# Nanobody designs against a Hafnia MafI family immunity protein

Target, a MafI family immunity protein from Hafnia: MNIKYQEIENHLSSLLKALEQIFSSSEIAEVHEFIDYGEYGCALDTVMDIITDENKIINNYVLTKIINIYIIMDLDFDIARNKLSKYIIE

Starting nanobody, numbered sequentially along the chain: QVQLVESGGGVVQTGDSLMLSCTVSGHIDRPLIMGWFRQTPRKQREFVAAIDVVEDELIYGNSVKGRFTVSRDNAKNMVYLRMNSLKPEDTAVYFCAVFGLEPVTGTRYSFEVYWGQGTQVTVSS

Predicted structure:
């Protein structure tokens, strides 16, 4: 078992659960499929593309989960910040 | 203005312990994550440890798990990094960071990241 991949998968699954009230069923299913096949980078990219392309409104809870995933995957979180520079919390 | 100032860096020997402190001055409207990153000249900035203040969880990089502990003192606006069993590979400039939200207009917020200037930690063999 790859402990790092399990940690990433757990965080992505937690993010998907937080998105259930924001994303459509088909959007959730698309991301979930990438997670199921171990395509964690694609899963995260898909979440970000859906948020920005569909102008989804997210809250601090969802944002924090996204940042955590960028951090644990050693990704450049400035990319996340630039993509989400116009997001709105309700 | 929000300012982060690190202290506690220095030159130590392999196996030593060291505690870094970060003073957070000013007001951050909605802090989300407070933590530590490090940088060597040859590598990209590496995550070390953080506190997710929304979920009240501690997050550690794999290279420091079991050796480093992150904590905070809200009354003093301080974030700490206790580093035990230091290795030469831990040599880096250590940066404090706070991820937060700042109001823009009405109920709208922007995502902001605040960085300190860094403190050097050097671990000799």
């Amino acid at each position: 078992m790859n402990i790092k991949y399990q940690e990433i998968e757990n965080h992505l699954s937690s993010l998907l659960k937080a998105l259930e009230q924001i994303f459509s069923s088909s959007e959730i299913a698309e991301v979930h499929e990438f997670i199921d096949y171990g395509e964690y980078g694609c899963a995260l990219d898909t979440v970000m593309d859906i948020i920005t392309d569909e102008n989804k409104i997210i809250n601090n809870y969802v944002l924090t989960k996204i940042i955590n995933i960028y951090i644990i995957m050693d990704l450049d979180f400035d990319i996340a910040r630039n993509k989400l520079s116009k997001y709105i919390i309700e | 203005q929000v300012q982060l100032v690190e202290s506690g860096g220095g030159v130590v020997q392999t196996g030593d312990s060291l505690m870094l402190s970060c003073t957070v001055s000013g007001h951050i409207d909605r802090p989300l994550i407070m933590g530590w990153f490090r940088q060597t000249p040859r590598k990209q900035r590496e995550f070390v440890a953080a506190i997710d203040v929304v979920e009240d969880e501690l997050i550690y990089g794999n290279s420091v798990k079991g050796r480093f502990t992150v904590s905070r003192d809200n009354a003093k606006n301080m974030v700490y990094l206790r580093m035990n069993s230091l290795k030469p590979e831990d040599t880096a400039v250590y940066f404090c960071a706070v991820f937060g939200l700042e109001p823009v207009t009405g109920t709208r917020y922007s995502f902001e990241v605040y960085w300190g200037q860094g403190t050097q930690v050097t671990v000799s063999s």

All structures and changes in binding described here come from computation, not from measurement.

Design 1. L32I, in CDR1, ranked about level with the starting nanobody, which remained the current lead. Leucine had rested against target N60 and L63, whereas isoleucine only grazed target T64. Giving up that packing had no evident cost, which suggests that an aliphatic side chain of the same size was an adequate substitute.

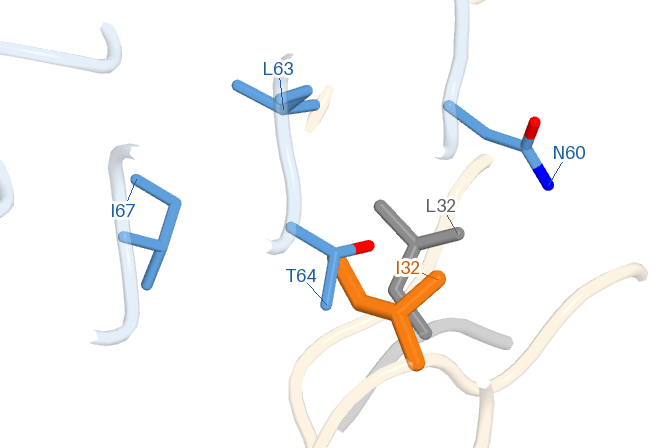
L32I beside target N60, L63, T64 and I67, with the old side chain gray, the new one orange and target residues blue. In every panel, a dashed line is a polar contact in that particular model; the text counts only contacts that most of the models share.

Design 2. With F111L, in CDR3, computed binding went up, and this design became the current lead. Both phenylalanine and leucine packed against target L63, I67 and R81. Since the partners were unchanged, the smaller, more adaptable leucine may simply have fitted this largely hydrophobic patch more comfortably than a flat ring.

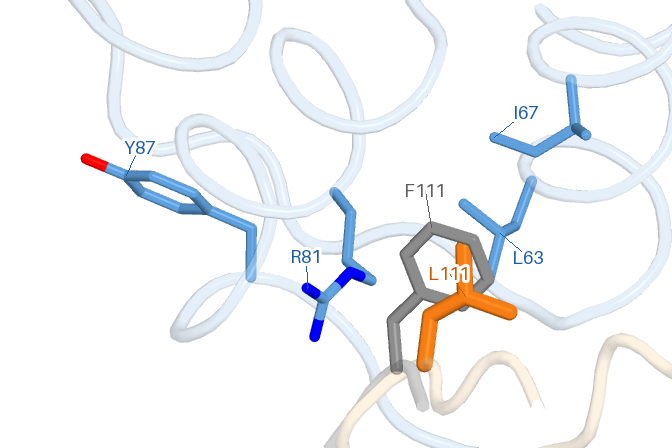
F111L with target L63, I67, R81 and Y87.

Design 3. V113L, in CDR3, ranked worse than the current lead and was dropped. Valine had packed against target F77, but leucine, although longer, hardly touched it. Binder W115 also lost its contact with F77, and binder Y109 came away from target I89. The extra bulk may have disturbed neighbouring packing.

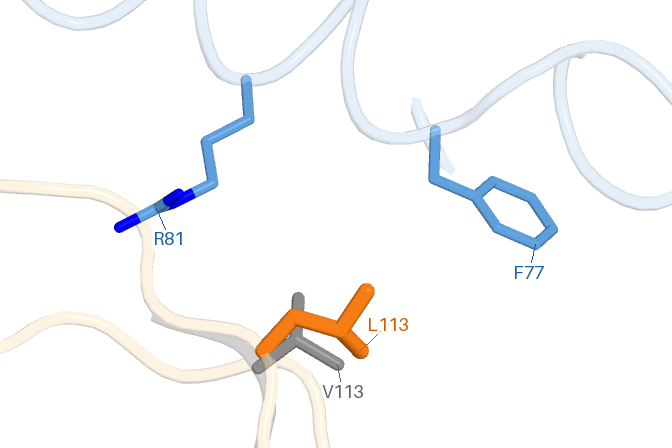
V113L near target F77 and R81.

Design 4. The predicted effect of E112D, in CDR3, was negative, so glutamate stayed. Both acids made only marginal contact with target R81, leaving no clear explanation in the contacts. Aspartate keeps the charge but is a methylene shorter, and may have been less able to approach the arginine.

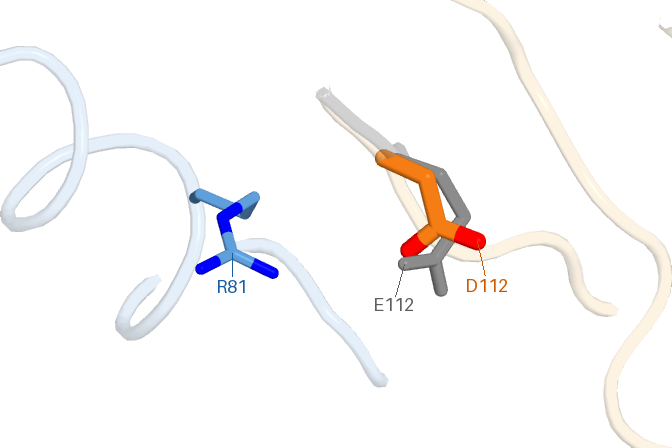
E112D beside target R81.

Design 5. T107V, in CDR3, left computed binding essentially unchanged and was not kept. Threonine had brushed target I88, I89 and E90, and valine brushed just the isoleucines. Exchanging a hydroxyl for a methyl group apparently mattered little at such a loosely engaged position.

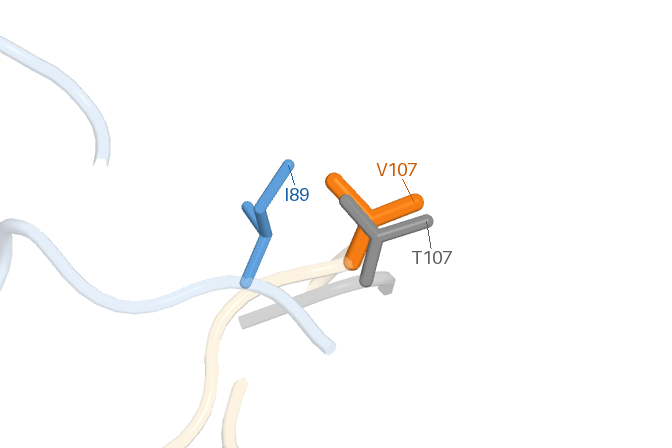
T107V next to target I89.

Design 6. E57I in CDR2 and S110T in CDR3 together ranked better, and both joined F111L in the current lead. Binder E57 had made glancing contact with target H11, while isoleucine found no lasting partner. Binder S110 had lacked a steady partner, while threonine just reached target S85. These faint contacts do not explain the gain, and neither mutation was tested alone.

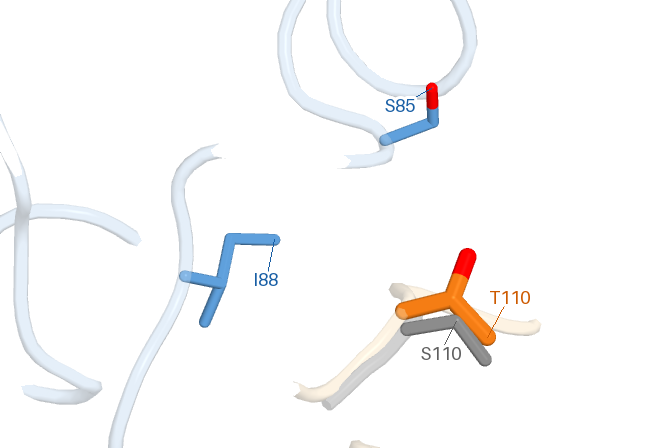
S110T with target S85 and I88.

Design 7. Computed binding went down with R30I in CDR1 plus T107I in CDR3, and the pair was discarded. In the current lead, binder R30 lay against target E90 and formed a salt bridge with it. Isoleucine, which has no charge, merely skimmed target N60. Binder position 107 stayed loosely against target I88 and I89 but left E90. Elsewhere, binder Y109 lost its packing with target I88, and binder F37 gained target I71. The broken salt bridge is a plausible cost, but either mutation could have been responsible.

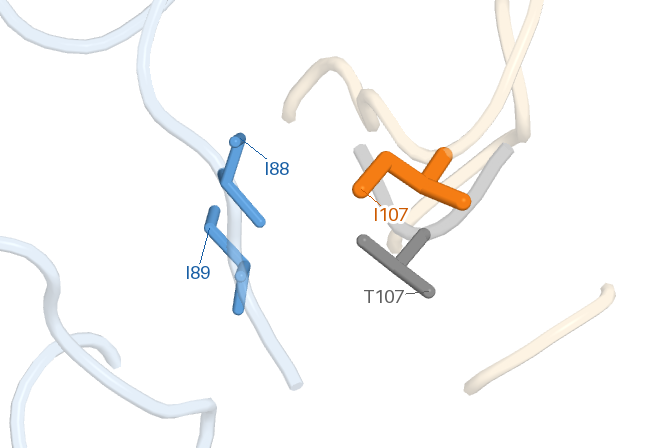
T107I beside target I88 and I89.

Design 8. T107I alone ranked worse than the current lead and was set aside. Again the side chain only grazed target I88 and I89, losing its slight contact with E90. The larger changes were indirect: binder R30 lost its salt bridge to target E90, and binder Y109 and L111 stopped packing against target I88 and L63, respectively. The bulkier residue may have shifted the loop in this sequence context.

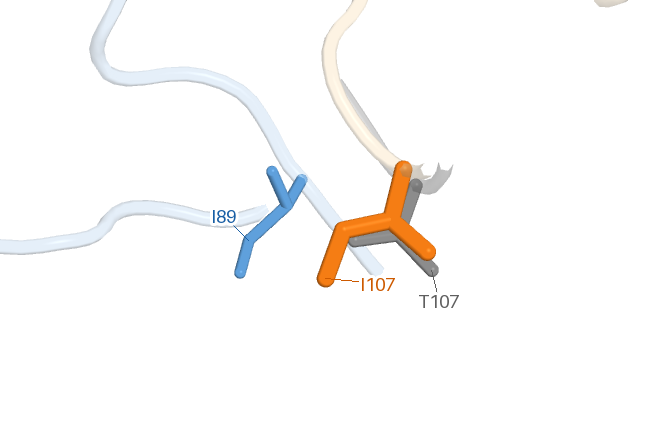
T107I near target I89.

Design 9. Combining L32H in CDR1 with F99L in CDR3 had a strongly negative predicted effect, and neither was kept. Histidine traded leucine's contact with target L63 for packing against N60 and a hydrogen bond to T64. Binder F99 had spanned target I67 and F77, whereas leucine reached only F77. Binder R30, V54 and L101 also lost packing against target E90, T64 and I88, respectively, although binder V113 gained target R81. The new contacts probably could not make up for the lost hydrophobic coverage, but each mutation's share is unknown.

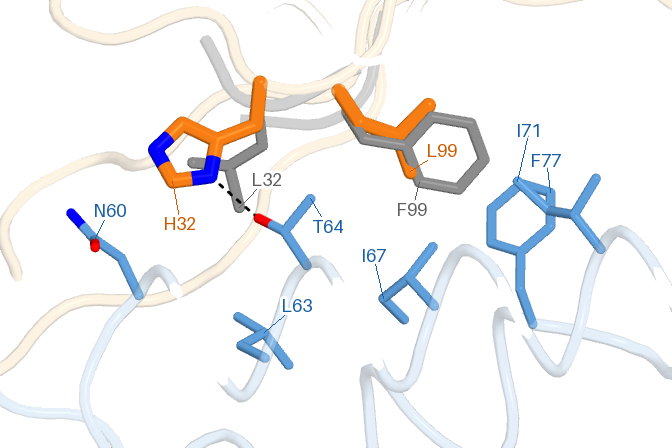
F99L and L32H among target N60, L63, T64, I67, I71 and F77.

Design 10. R30I with E112D ranked worse, leaving the current lead in place. That lead had salt bridges from binder R30 to target E90 and from binder E112 to target R81, and both disappeared. Isoleucine only brushed target N60 and E90, while aspartate had no stable partner, consistent with its shorter reach. Binder Y109 also stopped packing against target I88.

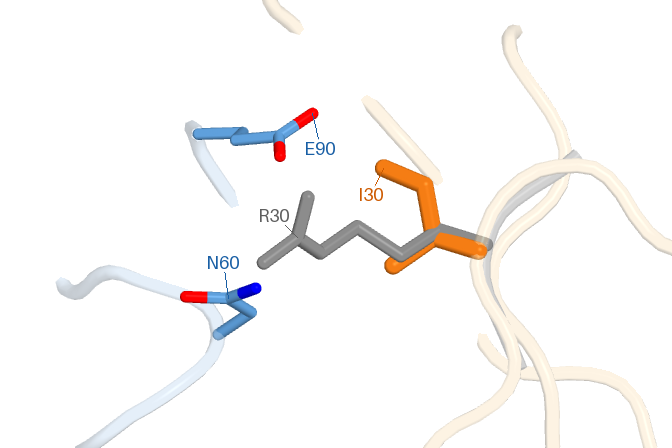
R30I with target N60 and E90.

Design 11. The predicted effect of G106R with T107I, both in CDR3, was neutral, and the current lead stood. Neither glycine nor arginine at binder position 106 engaged the target steadily, and isoleucine kept threonine's light contacts with target I88, I89 and E90. Because T107I alone had ranked worse, G106R may have offset it, though the contacts do not show how.

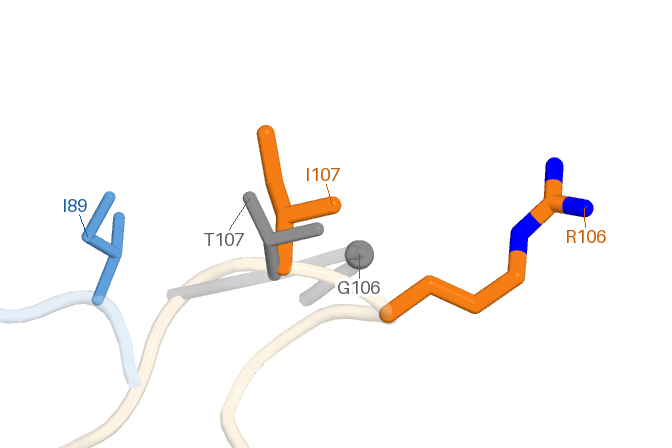
T107I and G106R near target I89.

Design 12. L32A in CDR1 and Y109K in CDR3 sent computed binding sharply down and were rejected. Alanine gave up target L63 and scarcely touched T64. Binder Y109 had lain across target I88, I89 and E90, with a hydrogen bond between its backbone and that of I88 and another to E90. Lysine retained only E90, through packing and a salt bridge. Binder R30 lost its packing with target E90, while binder V113 gained target R81. The new charge pair seems to have been a poor exchange for what the two positions lost together.

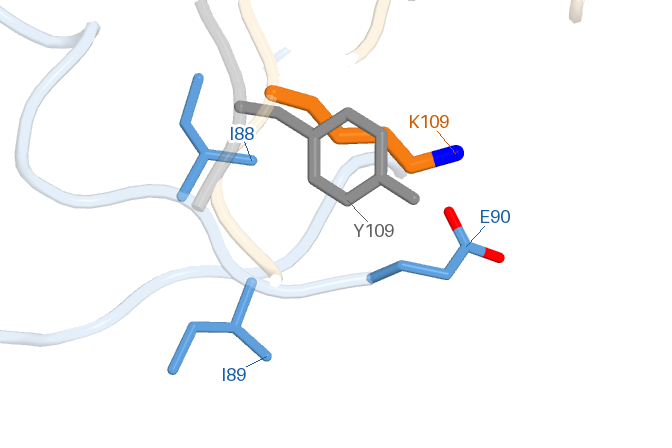
Y109K alongside target I88, I89 and E90.

Design 13. D52Q in CDR2 with R108E in CDR3 ranked much worse and was not carried forward. Glutamine preserved aspartate's packing against target T64 but lost the hydrogen bond to N68, perhaps because the longer side chain misplaced its polar end. Binder R108 had lightly touched target K86 and I88, and glutamate grazed only I88. Binder V54 came off target T64, while binder I59 gained target I72. The missing hydrogen bond may have mattered, but its effect cannot be separated from the charge reversal.

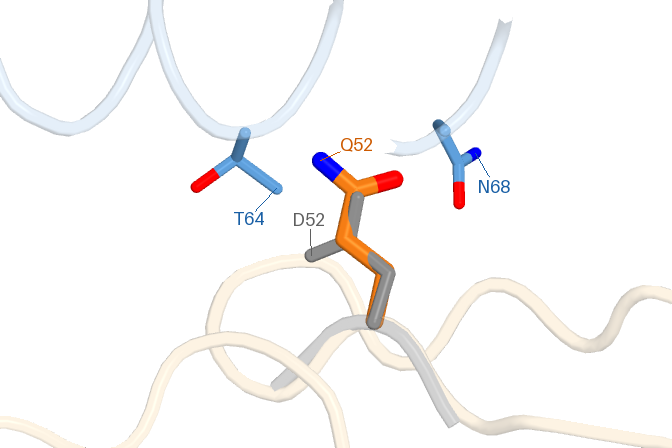
D52Q beside target T64 and N68.

Design 14. For L32F, in CDR1, the predicted effect was negative, so leucine was retained. Phenylalanine packed against target L63, T64 and I67, where leucine had engaged only L63. However, binder L111 lost target L63, and binder Y109 lost target I89. The ring probably won its extra contacts by crowding CDR3, which shares this patch.

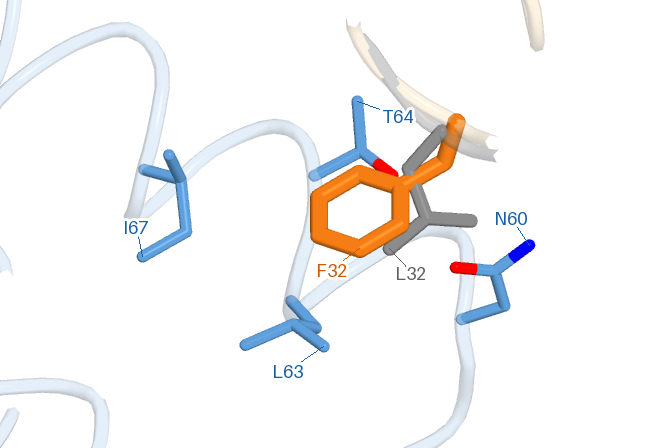
L32F with target N60, L63, T64 and I67.

Design 15. Computed binding went down steeply with R108M and E112Y, both in CDR3, and they were dropped. Methionine packed against target K86 and Y87, where arginine had only skimmed K86 and I88, and binder F37 gained target I71. Tyrosine, however, lost glutamate's salt bridge to target R81 and found no steady replacement. That loss may have outweighed the added packing, although neither mutation was isolated.

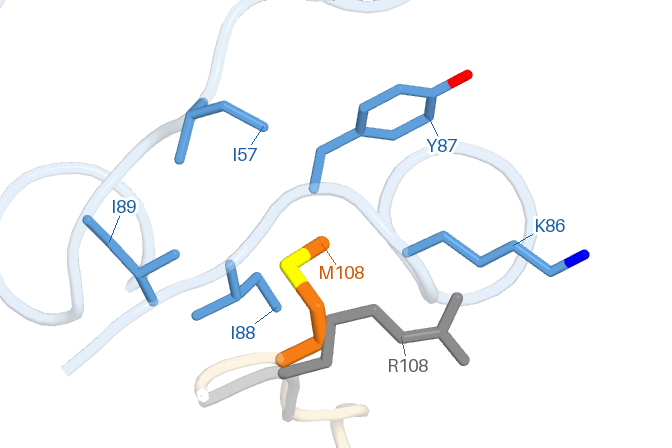
R108M among target I57, K86, Y87, I88 and I89.

Design 16. I59V in CDR2 plus E112T in CDR3 ranked far worse than the current lead and was discarded. Isoleucine had packed against target N68, while the shorter valine only brushed N68 and I72. Threonine, short and uncharged, lost the salt bridge to target R81, and binder Y109 no longer packed against target I88 or I89. The result fits a need for glutamate at binder position 112, though I59V may also have contributed.

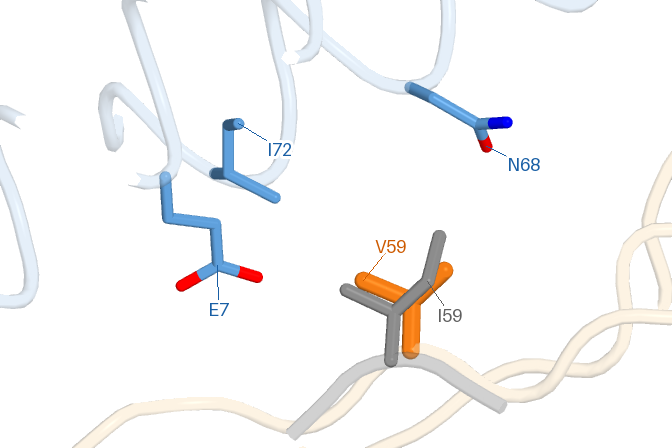
I59V near target E7, N68 and I72.

The best design overall was design 6, carrying E57I, S110T and F111L. It ranked far better than the starting nanobody, and its interface was predicted with moderate confidence.

Final sequence: QVQLVESGGGVVQTGDSLMLSCTVSGHIDRPLIMGWFRQTPRKQREFVAAIDVVEDILIYGNSVKGRFTVSRDNAKNMVYLRMNSLKPEDTAVYFCAVFGLEPVTGTRYTLEVYWGQGTQVTVSS

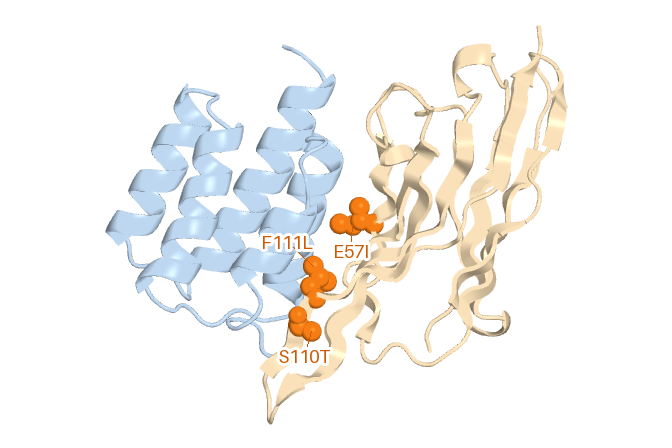
The final complex, with the target pale blue, the binder pale orange and the side chains changed by E57I, S110T and F111L as orange spheres.

The predictions favored a binder that covered the target's hydrophobic helical surface without crowding it. Binder L32, I33, F99 and L111 covered target L63 and I67, while F37, F47, F99 and W115 supplied aromatic packing around target I71 and F77. Leucine was preferred to phenylalanine at binder positions 32 and 111, and valine to leucine at 113. Binder I57 and T110 were favored as a pair, for reasons the contacts left unclear.

Around that core, the predictions favored polar groups with suitable charge and reach. The best-supported case was binder E112 opposite target R81, since every design that replaced it ranked worse, even with aspartate. Paired mutations also supported keeping binder R30 for its salt bridge to target E90, binder D52 for its hydrogen bond to target N68, and binder Y109 for its packing and hydrogen bonds along target I88 to E90. The changes to avoid, by these predictions, were extra bulk at binder position 32 or 113, T107I on its own, and trading those established polar contacts for added packing.